Biochemist: The target is a MarR family DNA-binding transcriptional regulator from Castellaniella: MQDTRPDGPPSPPQGGACQHYGGVPGDLGPERNVGLLVKHVHVLLHRIIDLQVCPLGLTANQWRPLMLILHRGIDTPAELARTLDVDTGATTRMLDRLESKGFVRRERVPEDRRVVKIVPTEAGRAVGARILPAIAQTLNIHLSGFSEDEIHMLIALLKRMITNGERHLQQAADRPDTP

The starting design is a 68-residue minibinder: SFTEEQQTKVFQILFDYEDDKKAGKSNESFRSDLEDFFDEAGVPKKDRKKLTAVLMLFLFLMFGSSNQ

Where do they meet?

Structural biologist: Binder helix 1 lies by target Leu68, His71 and Arg72, while helix 3 covers a hydrophobic patch including target Trp63, Met67, Leu132 and Ile135. All structures and binding changes here are computed, not observed.

Biochemist: Taking that as the baseline, would arginine in place of binder Phe58, with leucine in place of Phe60, strengthen the grip?

Structural biologist: No, the predicted grip is far weaker, with no reliable pose. Phe58 normally nestles among target Trp63, Met67, Ile131, Leu132 and Ile135, while Phe60 touches target His42. Burying a charge in that greasy patch is probably costly, though the mutations aren't separated.

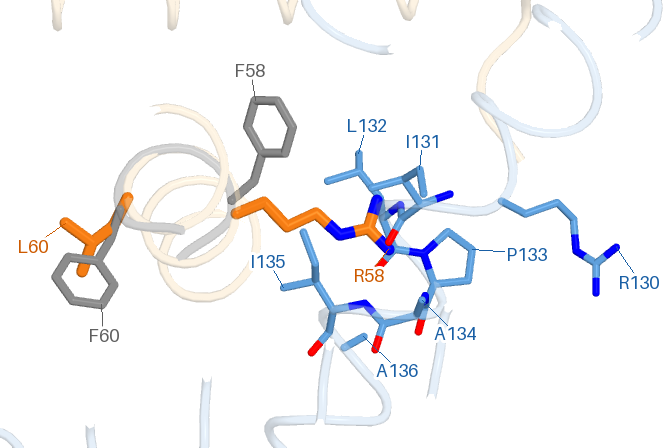
Arginine 58 and leucine 60 overlaid on the earlier pose near target Leu132 and Ile135, with old side chains gray, new ones orange and target residues blue. Each close-up shows one of several predicted models, with close polar atoms joined by dashes; a bond that most other predictions lack is treated as absent in the text.

Biochemist: Would glutamate in place of binder Phe15, with alanine in place of Leu61, improve on the baseline?

Structural biologist: No, a predicted setback. Glu15 forms a salt bridge with target Arg72, but Asp19 loses its own, and the ring's contacts with target Leu68 and His71 disappear. Ala61 still touches target Trp63 but cannot reach His46, Ile49 or Ile135. Either loss could matter.

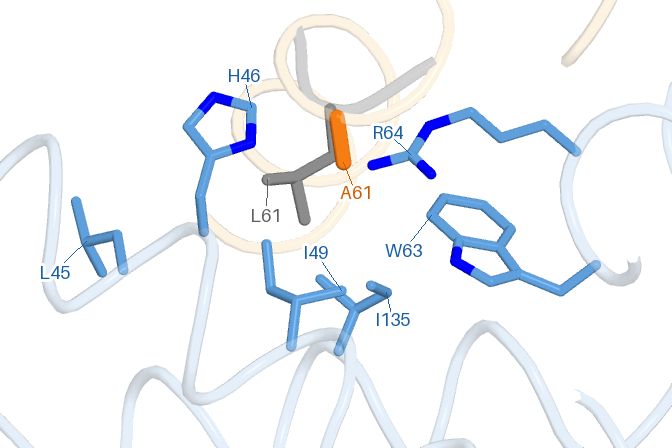
Alanine at 61 near target Ile49, Trp63 and Ile135.

Biochemist: True or false: with asparagine in place of binder Gln12, the design binds less tightly.

Structural biologist: False; it is predicted to bind more tightly, and becomes the baseline. Glutamine only grazes target His71. The shorter amide seems better positioned, hydrogen bonding to both the His71 backbone and target Arg72.

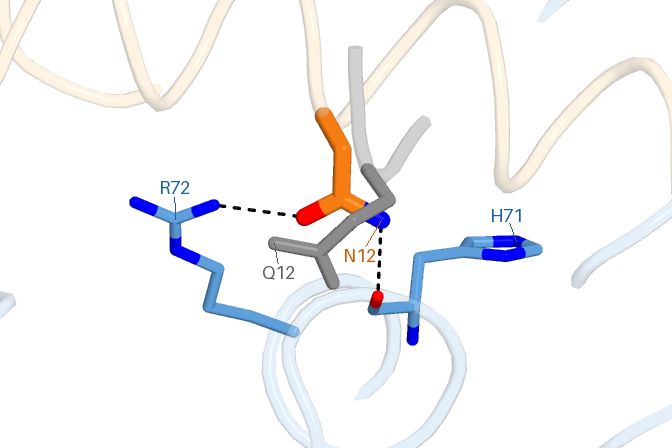
Asparagine at 12 beside target His71 and Arg72.

Biochemist: What is the net effect of glutamate in place of binder Asp16, plus tryptophan in place of Phe58?

Structural biologist: A computed loss in binding. Asp16's salt bridge and Asn12's hydrogen bond to target Arg72 both go. The larger ring at 58 trades target Trp63 for Leu132. Either mutation could be responsible.

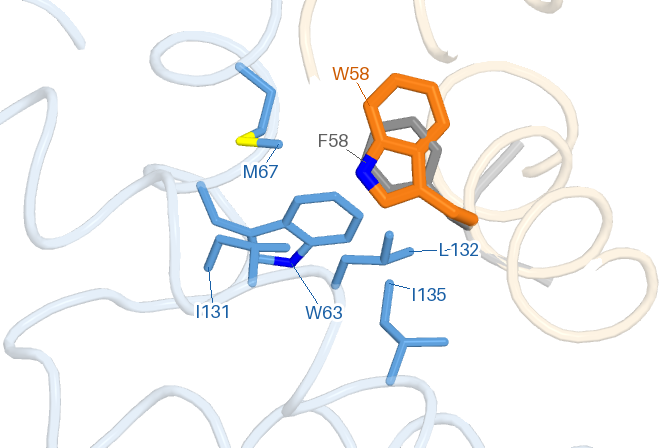
Tryptophan at 58 among target Trp63, Met67, Leu132 and Ile135.

Biochemist: What affinity change is expected from glutamine in place of binder Phe15?

Structural biologist: A large predicted decrease. Glutamine still lies against target Arg72 but loses Leu68, suggesting that a polar chain cannot replace a ring spanning both.

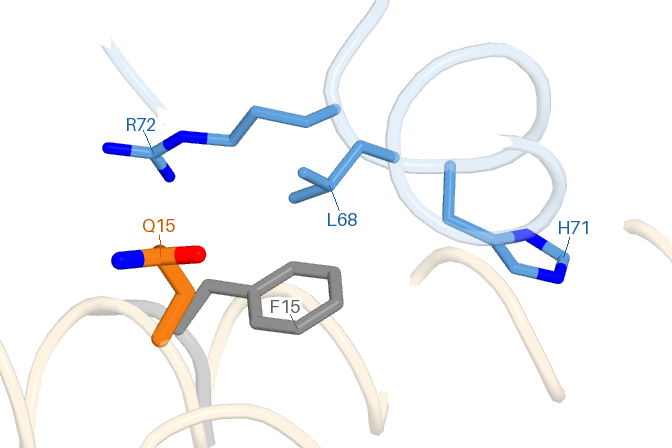
Glutamine at 15 near target Leu68 and Arg72.

Biochemist: Could isoleucine in place of binder Val54 give a tighter hold?

Structural biologist: No, the modelled hold stays similar, so valine remains. Isoleucine keeps target Ile135 and Ala136 but loses Leu132 and Leu139. The added bulk apparently buys nothing.

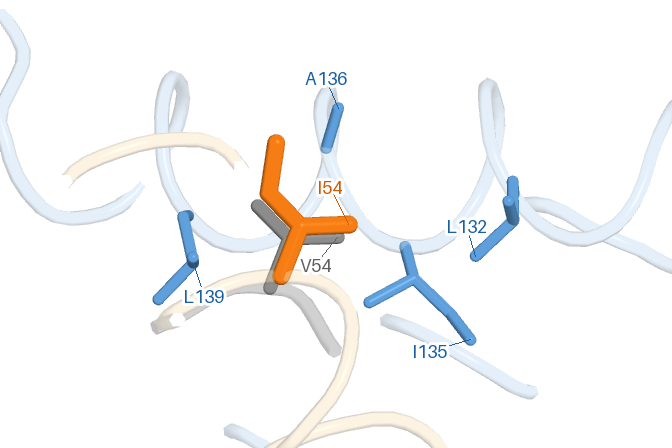
Isoleucine at 54 near target Ile135 and Ala136.

Biochemist: Would isoleucine in place of binder Phe15 strengthen the grip?

Structural biologist: No, it weakens the predicted grip. Position 15 again keeps target Arg72 and loses Leu68, though binder Phe11 picks up that contact. Hydrophobicity alone seems insufficient without the ring's reach and flat face.

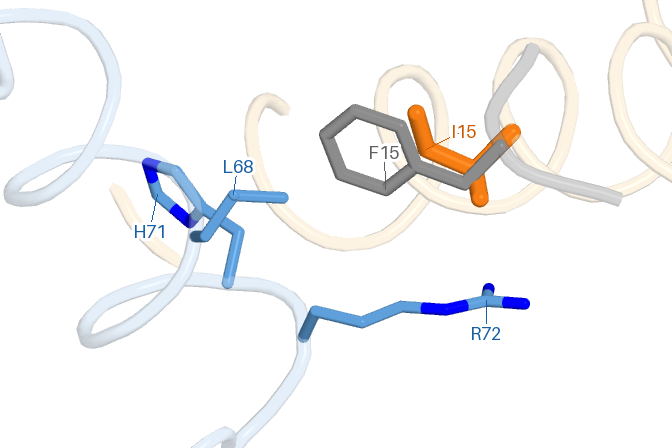
Isoleucine at 15 near target Leu68 and Arg72.

Biochemist: Would swapping to glutamate in place of binder Asn12 be an improvement?

Structural biologist: No, the prediction is a setback. Both hydrogen bonds at 12 vanish, as does binder Thr8's bond to target His71. Despite target Arg72 nearby, glutamate finds no stable partner. It is longer than asparagine and cannot donate a side-chain hydrogen bond, which may explain why.

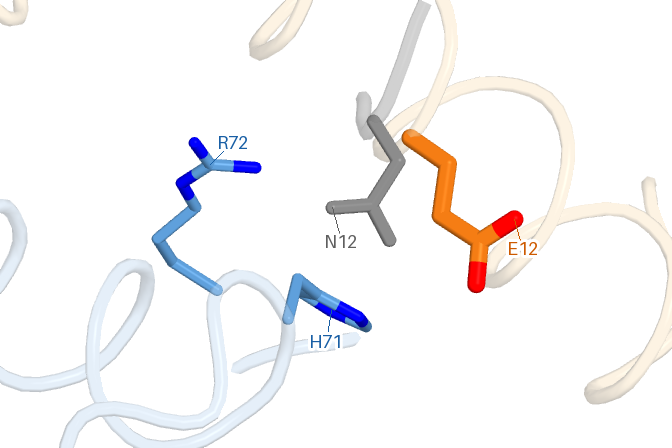
Glutamate at 12 near target His71 and Arg72.

Biochemist: True or false: phenylalanine in place of binder Leu57, with serine in place of Phe60, binds less tightly.

Structural biologist: False; computed binding is tighter, and both mutations enter the baseline. Phe57 keeps leucine's contacts with target Leu45, Ile135 and Leu139 and adds Ile49, while Ser60 gives up target His42. Fuller hydrophobic packing is plausible, but neither mutation is tested alone.

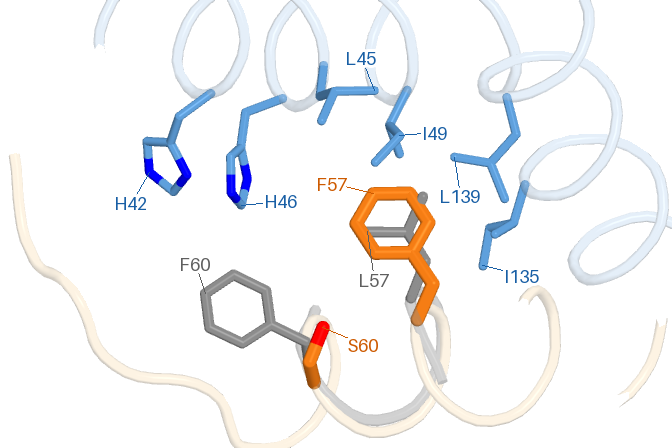
Phenylalanine 57 and serine 60 near target His42, Leu45, Ile49 and Leu139.

Biochemist: What is the net effect of leucine in place of binder Phe15, plus tyrosine in place of Asp16?

Structural biologist: A large predicted loss, and the binder cannot be placed with confidence. The pair removes the ring against target Leu68 and Arg72 along with a salt bridge to Arg72, perhaps undermining helix 1.

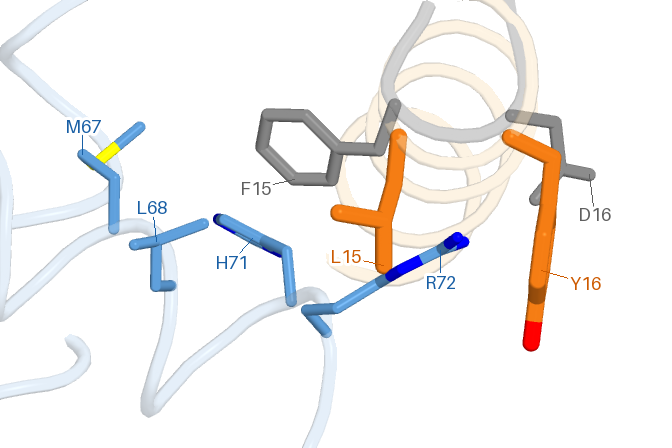
Leucine 15 and tyrosine 16 overlaid on the earlier pose near target Leu68 and Arg72.

Biochemist: How should affinity change with leucine in place of binder Asn12 and isoleucine in place of Leu61?

Structural biologist: It is predicted to fall steeply, leaving the pose uncertain. Leucine cannot make asparagine's hydrogen bonds to target His71 and Arg72. Isoleucine, branching nearer the backbone, may fit target Ile49, Trp63 and Ile135 poorly. Their shares are unknown.

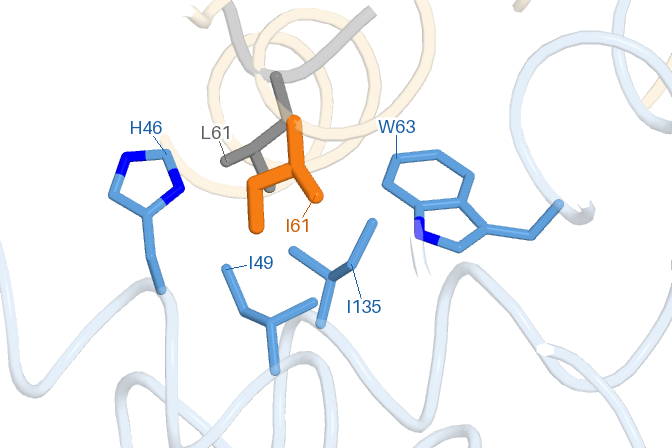
Isoleucine at 61 overlaid on the earlier pose near target Ile49, Trp63 and Ile135.

Biochemist: Could phenylalanine in place of binder Thr8, with tyrosine in place of Lys50, tighten the hold?

Structural biologist: No, the modelled hold is much looser. Phe8 only brushes target His71, where threonine hydrogen bonds. Tyr50 rests against target Glu148 and Ile151 but forfeits lysine's salt bridge to Glu148. The new packing apparently cannot repay those polar losses.

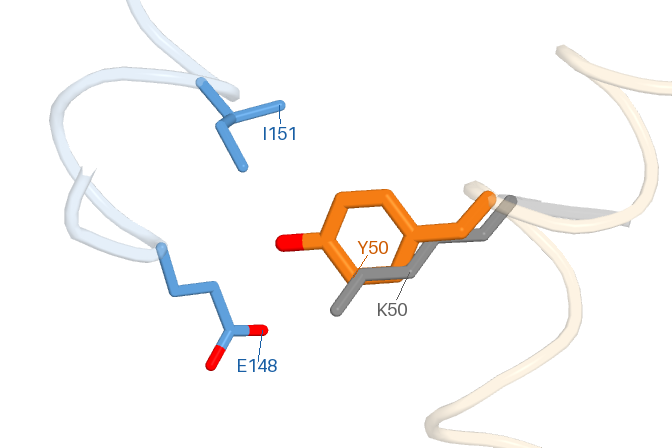
Tyrosine at 50 beside target Glu148 and Ile151.

Biochemist: Would glutamate in place of binder Gln7 strengthen binding?

Structural biologist: No, predicted binding stays roughly level, and the baseline stands. Glutamine's hydrogen bond to the target Ala129 backbone gives way to glancing contacts with His71, Gly128 and Ala129, so that bond seems dispensable.

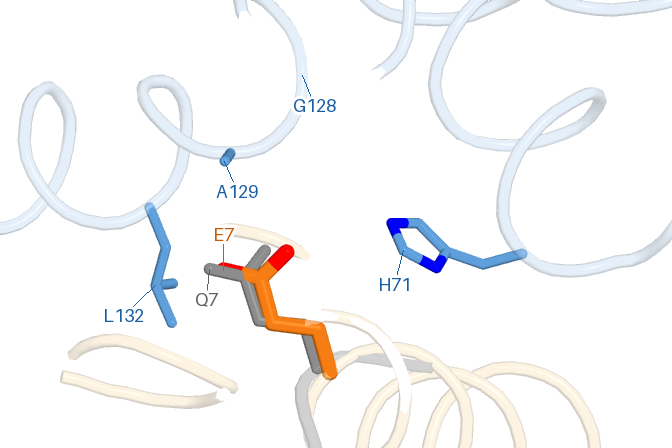
Glutamate at 7 near target His71, Gly128 and Ala129.

Biochemist: Would arginine in place of binder Leu61 improve our hit?

Structural biologist: No, a computed setback. Arginine hydrogen bonds to target His46 and keeps Ile49 and Trp63, but loses Ile135. This largely nonpolar pocket probably prefers leucine to a charge.

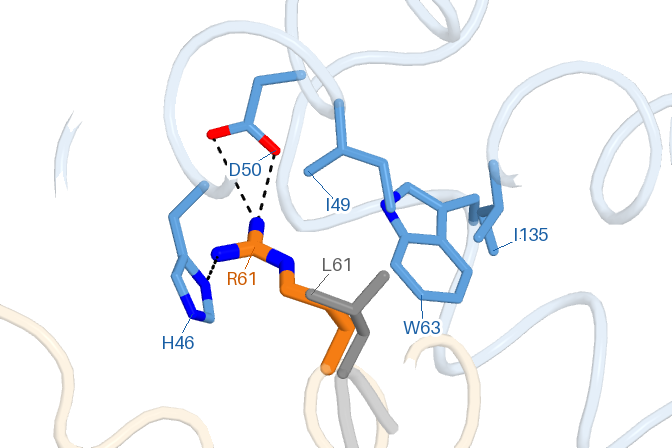
Arginine at 61 near target His46, Ile49, Trp63 and Ile135.

Biochemist: True or false: phenylalanine in place of binder Glu4, with glutamate in place of Gln7, binds less tightly.

Structural biologist: False; predicted binding improves, and both join the baseline. Position 4 surrenders its salt bridge to target Arg125, but the ring lies against Arg125, Leu70 and His71. Glu7 again makes only light contact and changes little alone, so Phe4 likely supplies the gain.

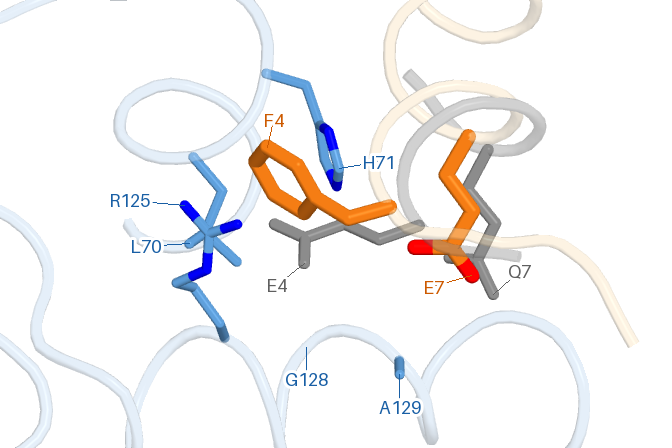
Phenylalanine 4 and glutamate 7 near target Leu70, His71, Arg125 and Ala129.

Biochemist: What is the net effect of tyrosine in place of binder Phe57?

Structural biologist: A predicted loss. Both rings touch target Leu45, Ile49, Ile135 and Leu139, so the contacts don't explain it. Possibly the hydroxyl is unwelcome among nonpolar neighbours.

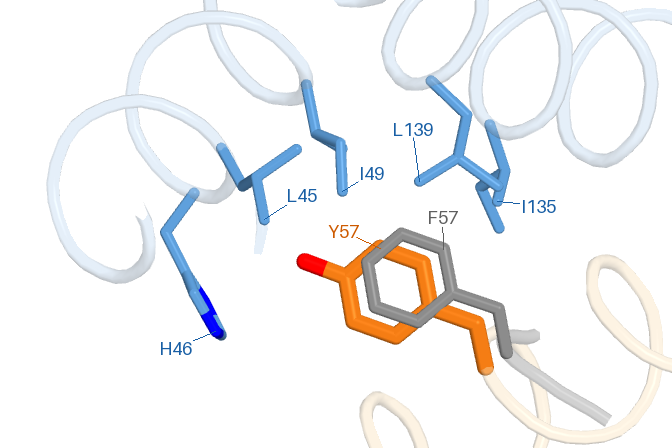
Tyrosine at 57 among target Leu45, Ile49, Ile135 and Leu139.

Biochemist: What affinity change is expected from tyrosine in place of both binder Phe11 and Leu55?

Structural biologist: A large computed decrease, without a dependable pose. In the baseline, Phe11 meets target Met67, His71 and Leu132, and Leu55 also touches Leu132. Extra bulk and hydroxyls may not fit, though either mutation could dominate.

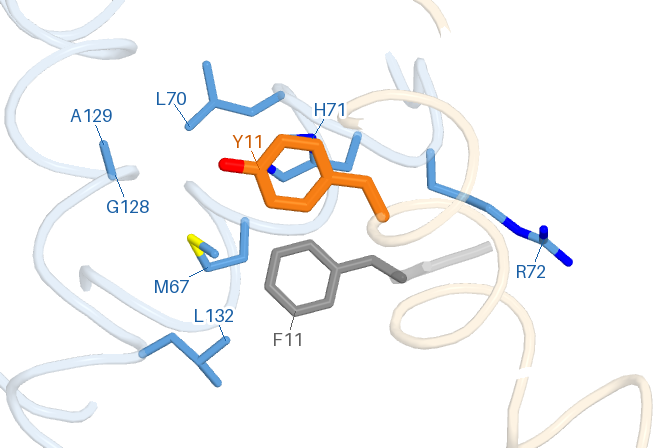
Tyrosine at 11 overlaid on the earlier pose near target Met67, His71 and Leu132.

Biochemist: Which design comes out best?

Structural biologist: The one carrying Phe4, Glu7, Asn12, Phe57 and Ser60. It is predicted to bind far better than the start, with a confidently modelled interface: SFTFEQETKVFNILFDYEDDKKAGKSNESFRSDLEDFFDEAGVPKKDRKKLTAVLMFFLSLMFGSSNQ

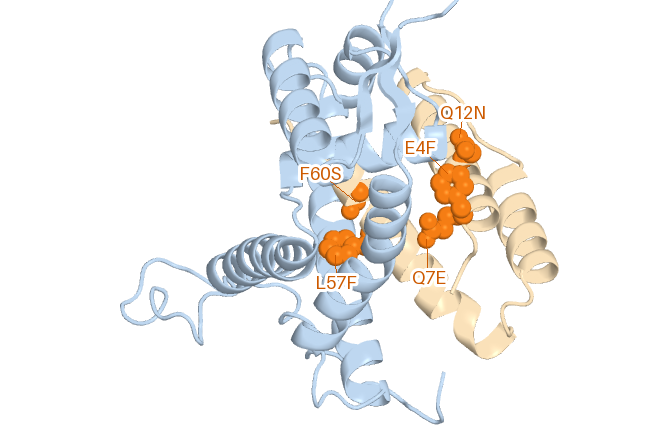
The final complex, with the target pale blue, the binder pale orange and side chains that differ from the start as orange spheres.

Biochemist: So what does this target want from a binder?

Structural biologist: On binder helix 3, the predictions favor nonpolar side chains, with Phe57, Phe58 and Leu61 covering the patch around target Ile49, Trp63 and Ile135, supported by Val54, Leu55 and Met62. On helix 1, they favor phenylalanines at 4, 11 and 15, with Phe15 spanning target Leu68 and Arg72.

The favored polar contacts are specific: binder Thr8 and Asn12 hydrogen bond to target His71, binder Asn12, Asp16 and Asp19 engage target Arg72, and binder Lys50 pairs with target Glu148. Several of these preferences rest only on paired mutations or modelled contacts. The predictions argue against putting charges or hydroxyls into the hydrophobic patch, replacing Phe15's ring, or lengthening the side chain at 12.